Designing a minibinder against a clostridial TIGR04076 family protein

A tryptophan stands just after a proline at the start of a helix, offering a binder a broad ring to lean on. It marks one end of the site on our target, a TIGR04076 family protein from Clostridia, whose sequence here may represent a single domain. From there the site runs along a stretch of mostly small or nonpolar residues and ends near an asparagine and several aromatic rings.

The target sequence: MARVIAEITEVRGSGQCSAGHRVGERFVFTQEKTPALCPWALGALLAPAAVLLNGGRFYWAEGDEPTLWACPDPDITVVFRLYREEE

The starting design, a 91-residue minibinder: GVDRNFINYYFVTIDREARKIFAKFANGEGLDNVEAVADEAVAEFVEDIQEEIEDADDDDDKKEMEKYLQYAVNALKLYALLVAAWLKAKQ

The predicted pose of the binder on its target:
């Protein structure tokens, strides 16, 4: 079964994400599961995760490259790398 | 498989509905009936994406688009529940 991994690769800004997110954390999207992220981050990831989970590609990405997505918090910005994975 | 134009529209439409859901709950609207907020967003999403499915020429593409549709319907419902629960916990 396919799944999409959202891995935190960077936390920008001085301070900590209020949801406690840190580099190296992984979140898993599947057909039945949407991970518990803070609502701002999840809102930013929902559409790209849906595209990737269904096997879609982004027009700016070459081949099967992971894509980077950021939460909208301008003070403590969490950057996720999203990629599709087969079990 | 589905073409680039469908992928772009699917992405934008999901993002639009997720933003609407979040904005309603953040403004204190609909927290007493989360299901109704989710159902409205899903109905708007389905209407737009179903039109694209009906316009597709290839039956295999239609089937694949329906898989995209079904996932996003579920994802939007779960998103609404998660956002509402998070905001209620902050009150």
């Amino acid at each position: 079964m396919a799944r999409v991994i959202a891995e935190i690769t960077e936390v920008r800004g001085s301070g900590q994400c209020s949801a406690g997110h840190r580099v190296g954390e992984r979140f898993v999207f599947t057909q039945e599961k949407t991970p518990a992220l803070c609502p701002w981050a999840l809102g930013a990831l929902l559409a790209p995760a849906a595209v990737l989970l269904n096997g879609g590609r982004f027009y700016w990405a070459e081949g099967d490259e992971p894509t980077l997505w950021a939460c909208p918090d301008p003070d403590i910005t969490v950057v996720f790398r999203l990629y599709r994975e087969e079990e | 498989g589905v073409d680039r134009n469908f992928i772009n529209y699917y992405f934008v439409t999901i993002d639009r509905e997720a933003r609407k859901i979040f904005a309603k709950f953040a403004n204190g609207e609909g927290l007493d009936n989360v299901e109704a907020v989710a159902d409205e967003a899903v109905a708007e999403f389905v209407e737009d994406i179903q039109e694209e499915i009906e316009d597709a020429d290839d039956d295999d593409d239609k089937k694949e688009m329906e898989k995209y549709l079904q996932y996003a319907v579920n994802a939007l419902k779960l998103y609404a529940l998660l956002v509402a629960a998070w905001l209620k916990a902050k009150q």

All the structures and binding outcomes here are computer predictions, with nothing measured in the lab.

The binder meets the target with its first and third helices. On helix 1, Ile7, Tyr10, Phe11 and Ile14 cover the target's surface from Leu46 to Val51, and Phe22 rests on the target's Pro39 and Trp40. Helix 3 runs alongside, from Tyr68 at the target's Asn54 to Trp86 at its Pro39. Each trial makes one edit to the current lead, the best design so far, and is compared with it.

Trial 1. Val83Thr ranks higher and becomes the current lead. This position on the binder's helix 3 lies against the target's Pro39, and threonine keeps that contact. The two side chains have nearly the same branched shape, with a hydroxyl replacing a methyl. A partly exposed spot might suit the more polar one, but no new hydrogen bond to the target appears, so the contacts leave the gain unexplained.

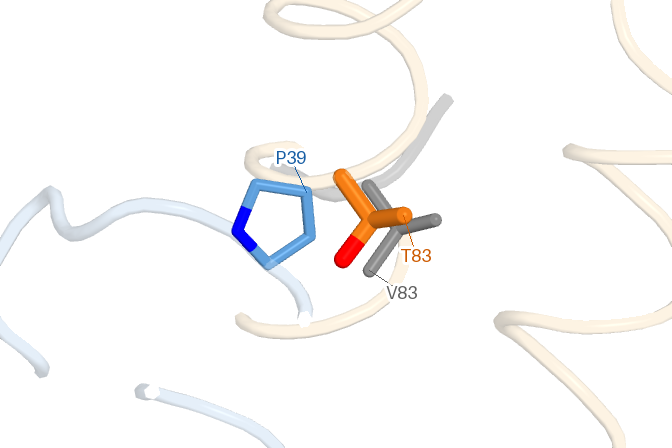
Val83Thr beside the target's Pro39, with the old side chain in gray, the new one in orange and target residues in blue, as in all the close-ups. Dashes in these pictures mark polar contacts in a single prediction; only those that persist from model to model count as bonds in the text.

Trial 2. With Glu64Phe, predicted binding is much weaker, and the edit is dropped. The binder's glutamate, on helix 3, only grazes the target's Asn54. The phenylalanine variant cannot be placed reliably on the target, so there are no new contacts to read. A large nonpolar ring may be a poor match for this polar edge of the interface.

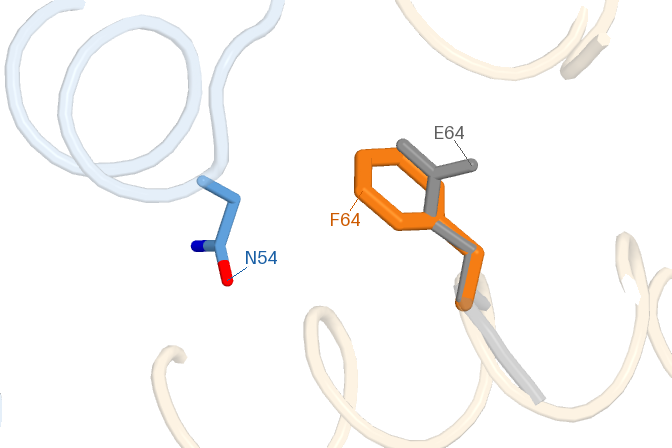
Glu64Phe near the target's Asn54, with the variant laid onto the earlier design's pose.

Trial 3. Phe11Tyr ranks far lower than the current lead. The binder's Phe11, on helix 1, nestles among the target's Ala47, Pro48, Val51, Phe58 and Trp69, a largely nonpolar pocket. Tyrosine adds only a hydroxyl, yet the model no longer settles on a trustworthy complex. Burying a hydroxyl without a hydrogen-bonding partner is costly, and that cost or the extra length could be the trouble. Phenylalanine stays.

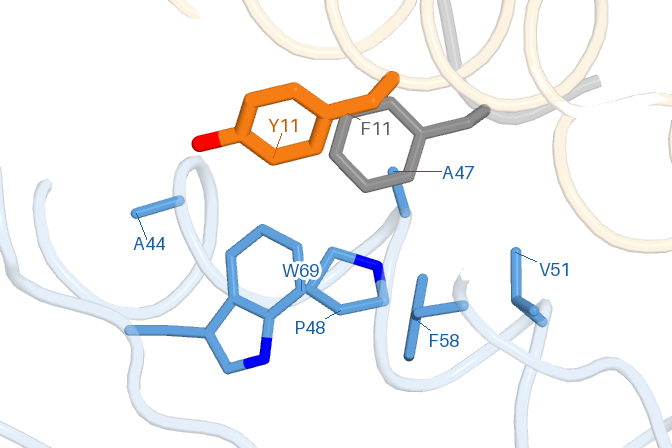
Phe11Tyr with the target's Ala47, Pro48, Val51, Phe58 and Trp69.

Trial 4. Ile14Ser makes predicted binding much weaker. One helical turn on from Phe11, the binder's isoleucine presses against the target's Leu46 and Ala47. With serine, the binder's placement becomes uncertain. A small polar side chain would leave that greasy surface poorly covered, and it probably supports the binder's own helix packing less well too. The current lead keeps its isoleucine.

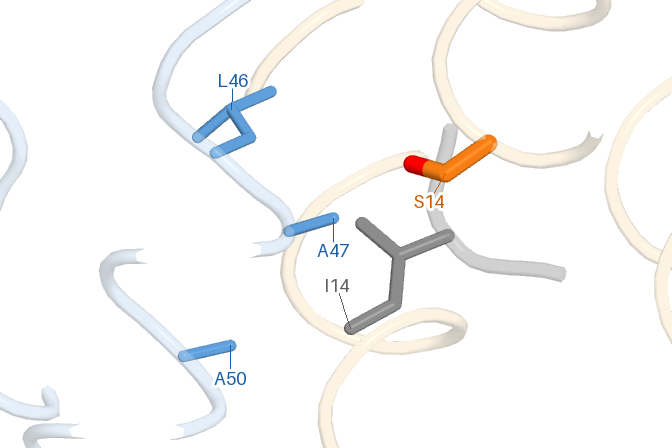
Ile14Ser next to the target's Leu46, Ala47 and Ala50.

Trial 5. Leu78Asp gives stronger predicted binding and joins Thr83 in the current lead. Leucine at this helix 3 position simply leans on Thr34, in a target loop. Aspartate still sits against that threonine and adds hydrogen bonds to its side chain and backbone. The likely lesson is that a loop with available polar groups is better served by a short hydrogen-bond acceptor than by a hydrocarbon.

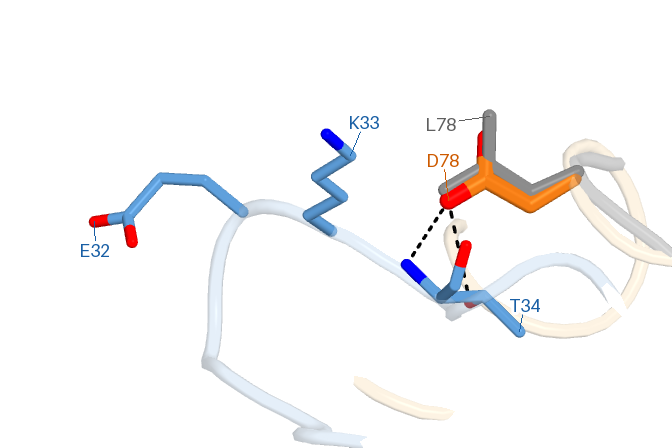
Leu78Asp beside the target's Glu32, Lys33 and Thr34.

Trial 6. Asp15Phe ranks lower and is set aside. The binder's aspartate, on helix 1, makes only glancing contact with the target's Gly43 and Ala47. Phenylalanine brushes those and Ala44 without packing firmly on any of them, while the binder's Asp78 loses its hydrogen bond to the Thr34 backbone. The ring seems to add exposed nonpolar bulk for little return.

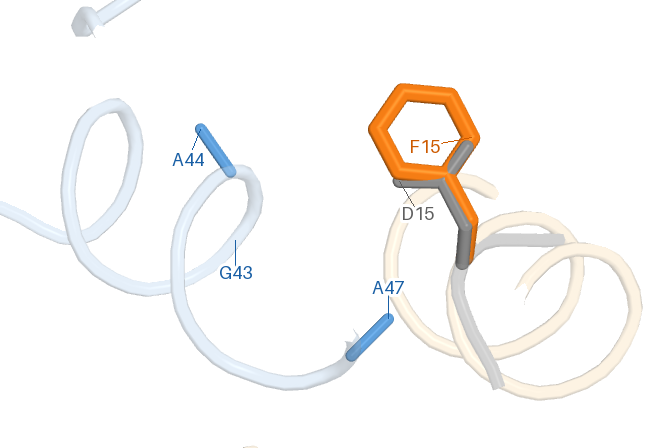
Asp15Phe near the target's Gly43, Ala44 and Ala47.

Trial 7. Predicted binding is much weaker with Tyr10Lys, so tyrosine stays. On helix 1, that tyrosine lies across the target's Ala50 and Val51 and hydrogen-bonds to Asn54. Lysine reaches Asn54 and bonds to its backbone, but gives up the nonpolar patch. The binder's Ile14 picks up Ala50, while helix 3 loses the hydrogen bonds from Tyr68 to the Gly56 backbone and from Asp78 to the Thr34 side chain, along with Ala75's contact with Leu46. These scattered changes suggest that the tyrosine ring helps seat both helices.

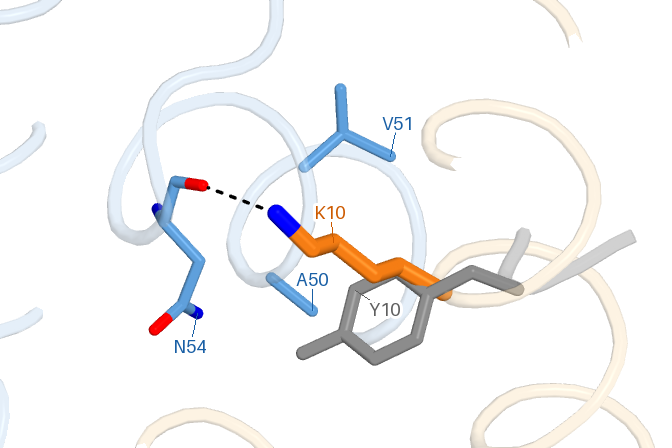
Tyr10Lys with the target's Ala50, Val51 and Asn54.

Trial 8. Phe11Trp ranks lower, and the current lead is unchanged. Like phenylalanine, the binder's tryptophan touches the target's Ala47, Phe58 and Trp69. It also reaches Trp60, but loses Pro48 and Val51. The larger ring system apparently cannot sit in the pocket the same way, and a new aromatic neighbor does not make up for the fit.

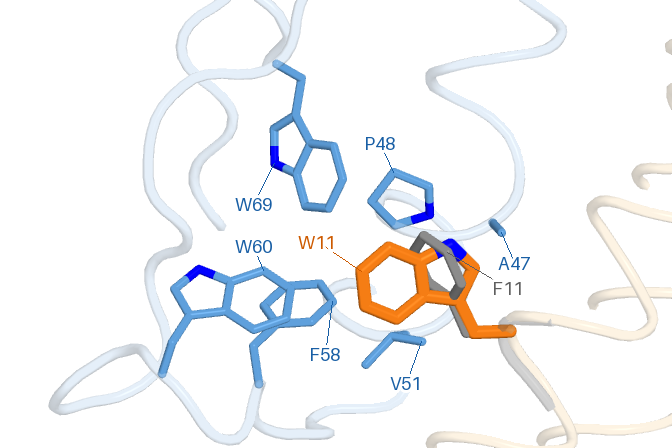
Phe11Trp among the target's Ala47, Pro48, Val51, Phe58, Trp60 and Trp69.

Trial 9. Phe22Arg ranks higher and is carried forward with Thr83 and Asp78. On helix 1, arginine lies against the target's Pro39 and Trp40 just as phenylalanine does. Its long stem can cover nonpolar rings while its charged tip stays in water. The binder's Leu87 also gains a contact with Trp40, which may contribute. Asp78 loses its hydrogen bond to the Thr34 backbone here too, so that loss alone is unlikely to explain trial 6.

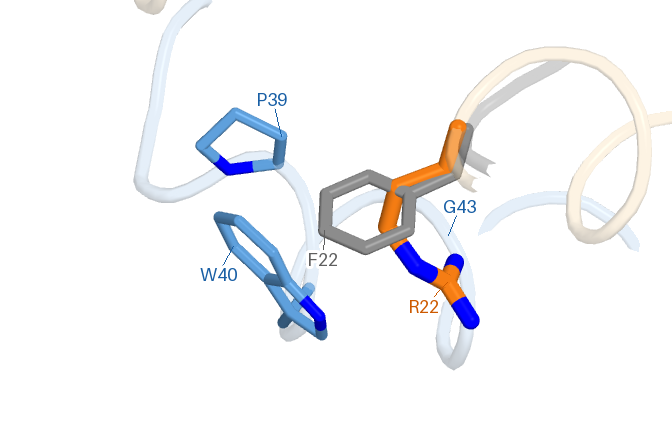
Phe22Arg against the target's Pro39 and Trp40, with Gly43 nearby.

Trial 10. Phe11Val leaves predicted binding about the same and is not adopted. Of the target pocket that phenylalanine fills, valine touches only Ala47, and the binder's Tyr10 loses its hydrogen bond to Asn54. The contacts do not explain why so much can go at no apparent cost. Set beside tyrosine and tryptophan, the result suggests that underfilling this pocket is safer than adding bulk or a polar group.

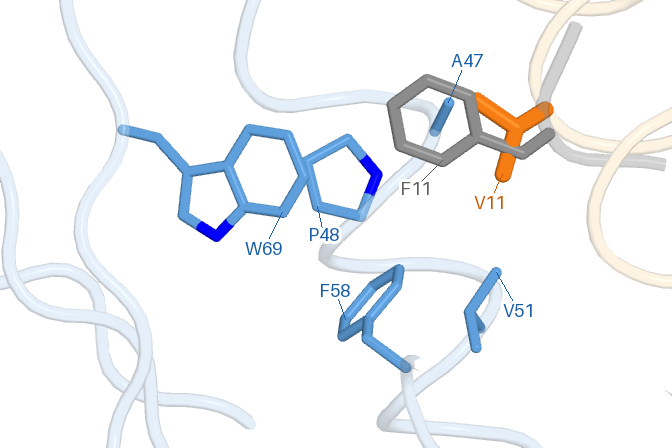
Phe11Val facing the target's Ala47, Pro48, Val51, Phe58 and Trp69.

Trial 11. Tyr10Trp ranks far lower and is discarded. The binder's tryptophan retains the target's Ala50, but neither Val51 nor the hydrogen bond to Asn54. Elsewhere in the binder, Phe11 comes off Val51, and Ile14 and Ala75 both come off Leu46. Being aromatic is evidently not enough here. Since trial 10 sheds the Asn54 hydrogen bond without penalty, disturbed packing is the more plausible cause.

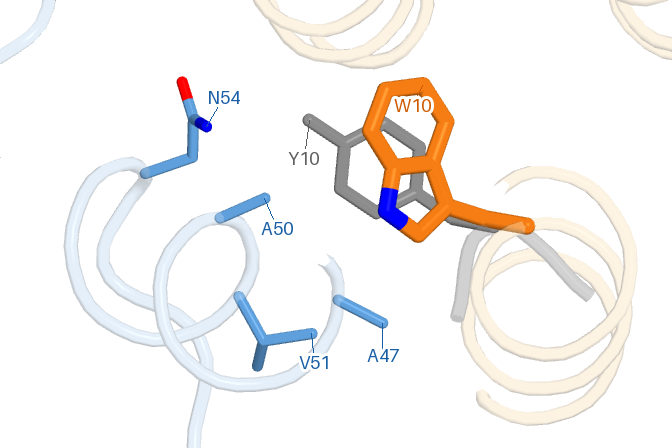
Tyr10Trp beside the target's Ala47, Ala50, Val51 and Asn54.

Trial 12. Phe11Met ranks about level with the current lead, which keeps phenylalanine. Methionine is flexible and nonpolar, and it reaches the same target residues: Ala47, Pro48, Val51, Phe58 and Trp69. The binder's Tyr10 again lets go of Asn54 with no clear effect. This pocket appears to accept a nonpolar side chain no larger than phenylalanine, with or without a ring.

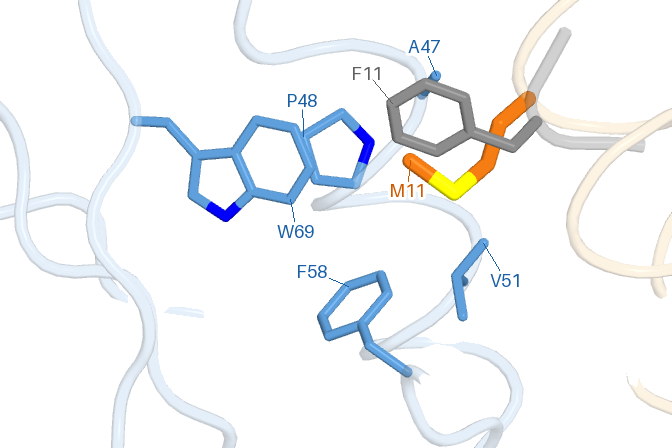
Phe11Met among the target's Ala47, Pro48, Val51, Phe58 and Trp69.

Trial 13. Arg22Ile makes no real difference to predicted binding, so arginine remains. Isoleucine rests on the same target pair, Pro39 and Trp40. Because an uncharged side chain does as well, the gain in trial 9 probably does not depend on positive charge. It may owe more to removing the rigid phenyl ring, although the contacts cannot settle that.

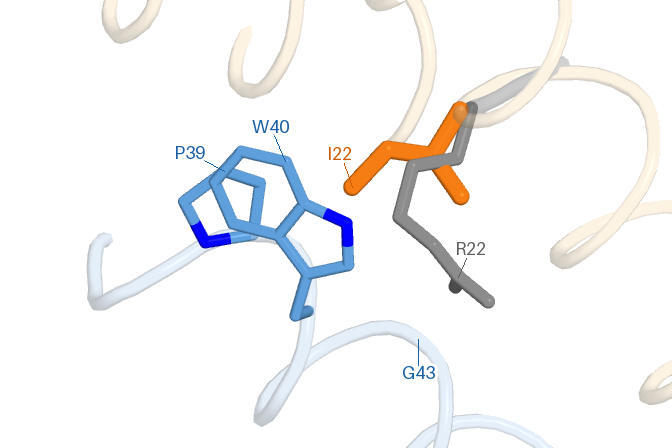
Arg22Ile with the target's Pro39, Trp40 and Gly43.

Trial 14. For Ala18Phe, predicted binding is much weaker, and the edit is left behind. The binder's alanine, on helix 1, sits just within reach of the target's Gly43 and Leu46. Phenylalanine packs against both, but its neighbors shift. The binder's Tyr10 trades Val51 and its Asn54 hydrogen bond for Ala47, Tyr68 moves onto Val51, and Ile14 loses Leu46. The ring probably acts as a wedge where the helices need to approach closely.

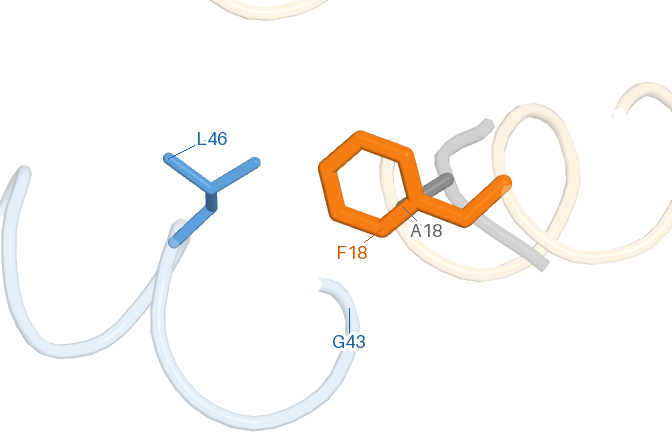
Ala18Phe against the target's Gly43 and Leu46.

Trial 15. Glu64Asp ranks much the same as the current lead and is not kept. Shortening this binder side chain preserves its charge and removes its faint touch on the target's Asn54. That contact seems dispensable, which suggests that the drop in trial 2 comes from introducing phenylalanine more than from losing glutamate's reach.

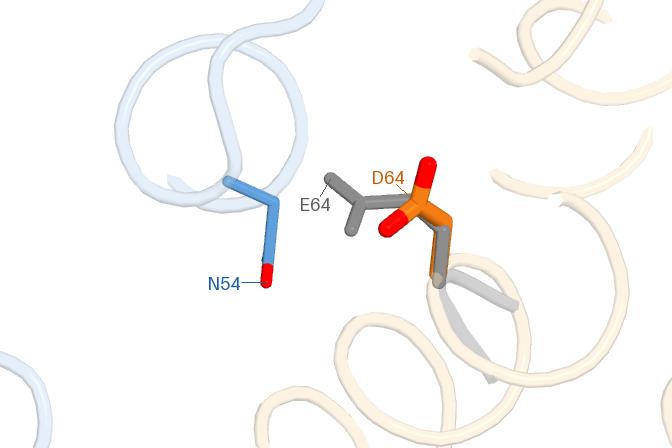
Glu64Asp near the target's Asn54.

Trial 16. Arg4Ser leaves predicted binding essentially unchanged, and arginine stays. Near the start of the binder's helix 1, arginine lies against the target's Tyr59, whereas serine makes no lasting contact with the target. Arginine beside an aromatic ring can look valuable in a structure, but this peripheral pairing appears to add little.

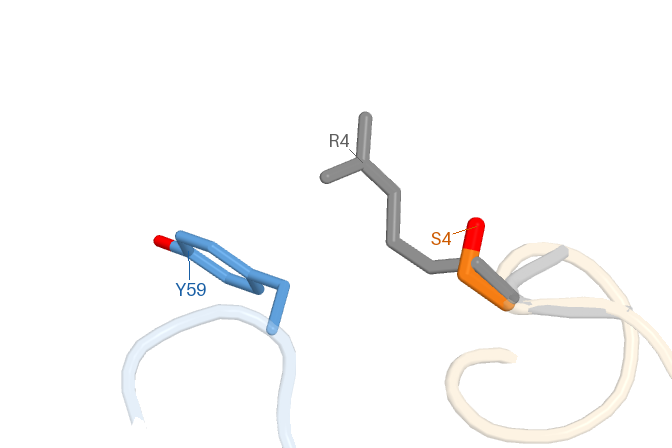
Arg4Ser beside the target's Tyr59.

The best design overall is the one from trial 9, carrying Phe22Arg/Leu78Asp/Val83Thr. It ranks far higher than the starting design, and its interface is predicted with confidence.

The final sequence: GVDRNFINYYFVTIDREARKIRAKFANGEGLDNVEAVADEAVAEFVEDIQEEIEDADDDDDKKEMEKYLQYAVNALKDYALLTAAWLKAKQ

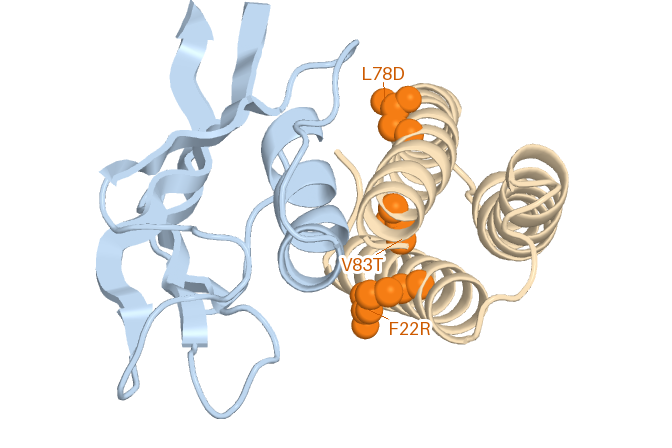
The whole final complex, with the target in pale blue, the binder in pale orange and the side chains that differ from the start as orange spheres.

So what does this target want? Along its nonpolar stretch from Leu46 to Val51, the predictions favor a closely fitted binder helix 1: tyrosine at position 10, a hydrophobic side chain such as isoleucine at 14, and a small one such as alanine at 18. Position 11 does comparably well with phenylalanine, methionine or valine. At the target's Pro39 and Trp40, arginine or isoleucine at binder position 22 is preferred to phenylalanine.

On helix 3, the predictions favor aspartate at 78, hydrogen-bonding to the target's Thr34, and threonine at 83 beside Pro39. The binder's Tyr68 bonds to the backbone of Asn54 and Gly56, Tyr71 lies on Gln31, Ala50 and Leu53, Tyr79 bonds to the Pro39 backbone while covering Leu42, Gly43 and Leu46, and Trp86 rests on Ala19 and the stretch from Leu37 to Pro39. These aromatics form much of the modelled interface, though no trial tests them.

The predictions disfavor lysine or tryptophan at binder position 10, tyrosine or tryptophan at 11, serine at 14, and phenylalanine at 15, 18 or 64. At the rim, they accept a shorter polar side chain at 4 or 64. Overall, they favor a snug nonpolar center, polar side chains toward the edges and no added bulky rings.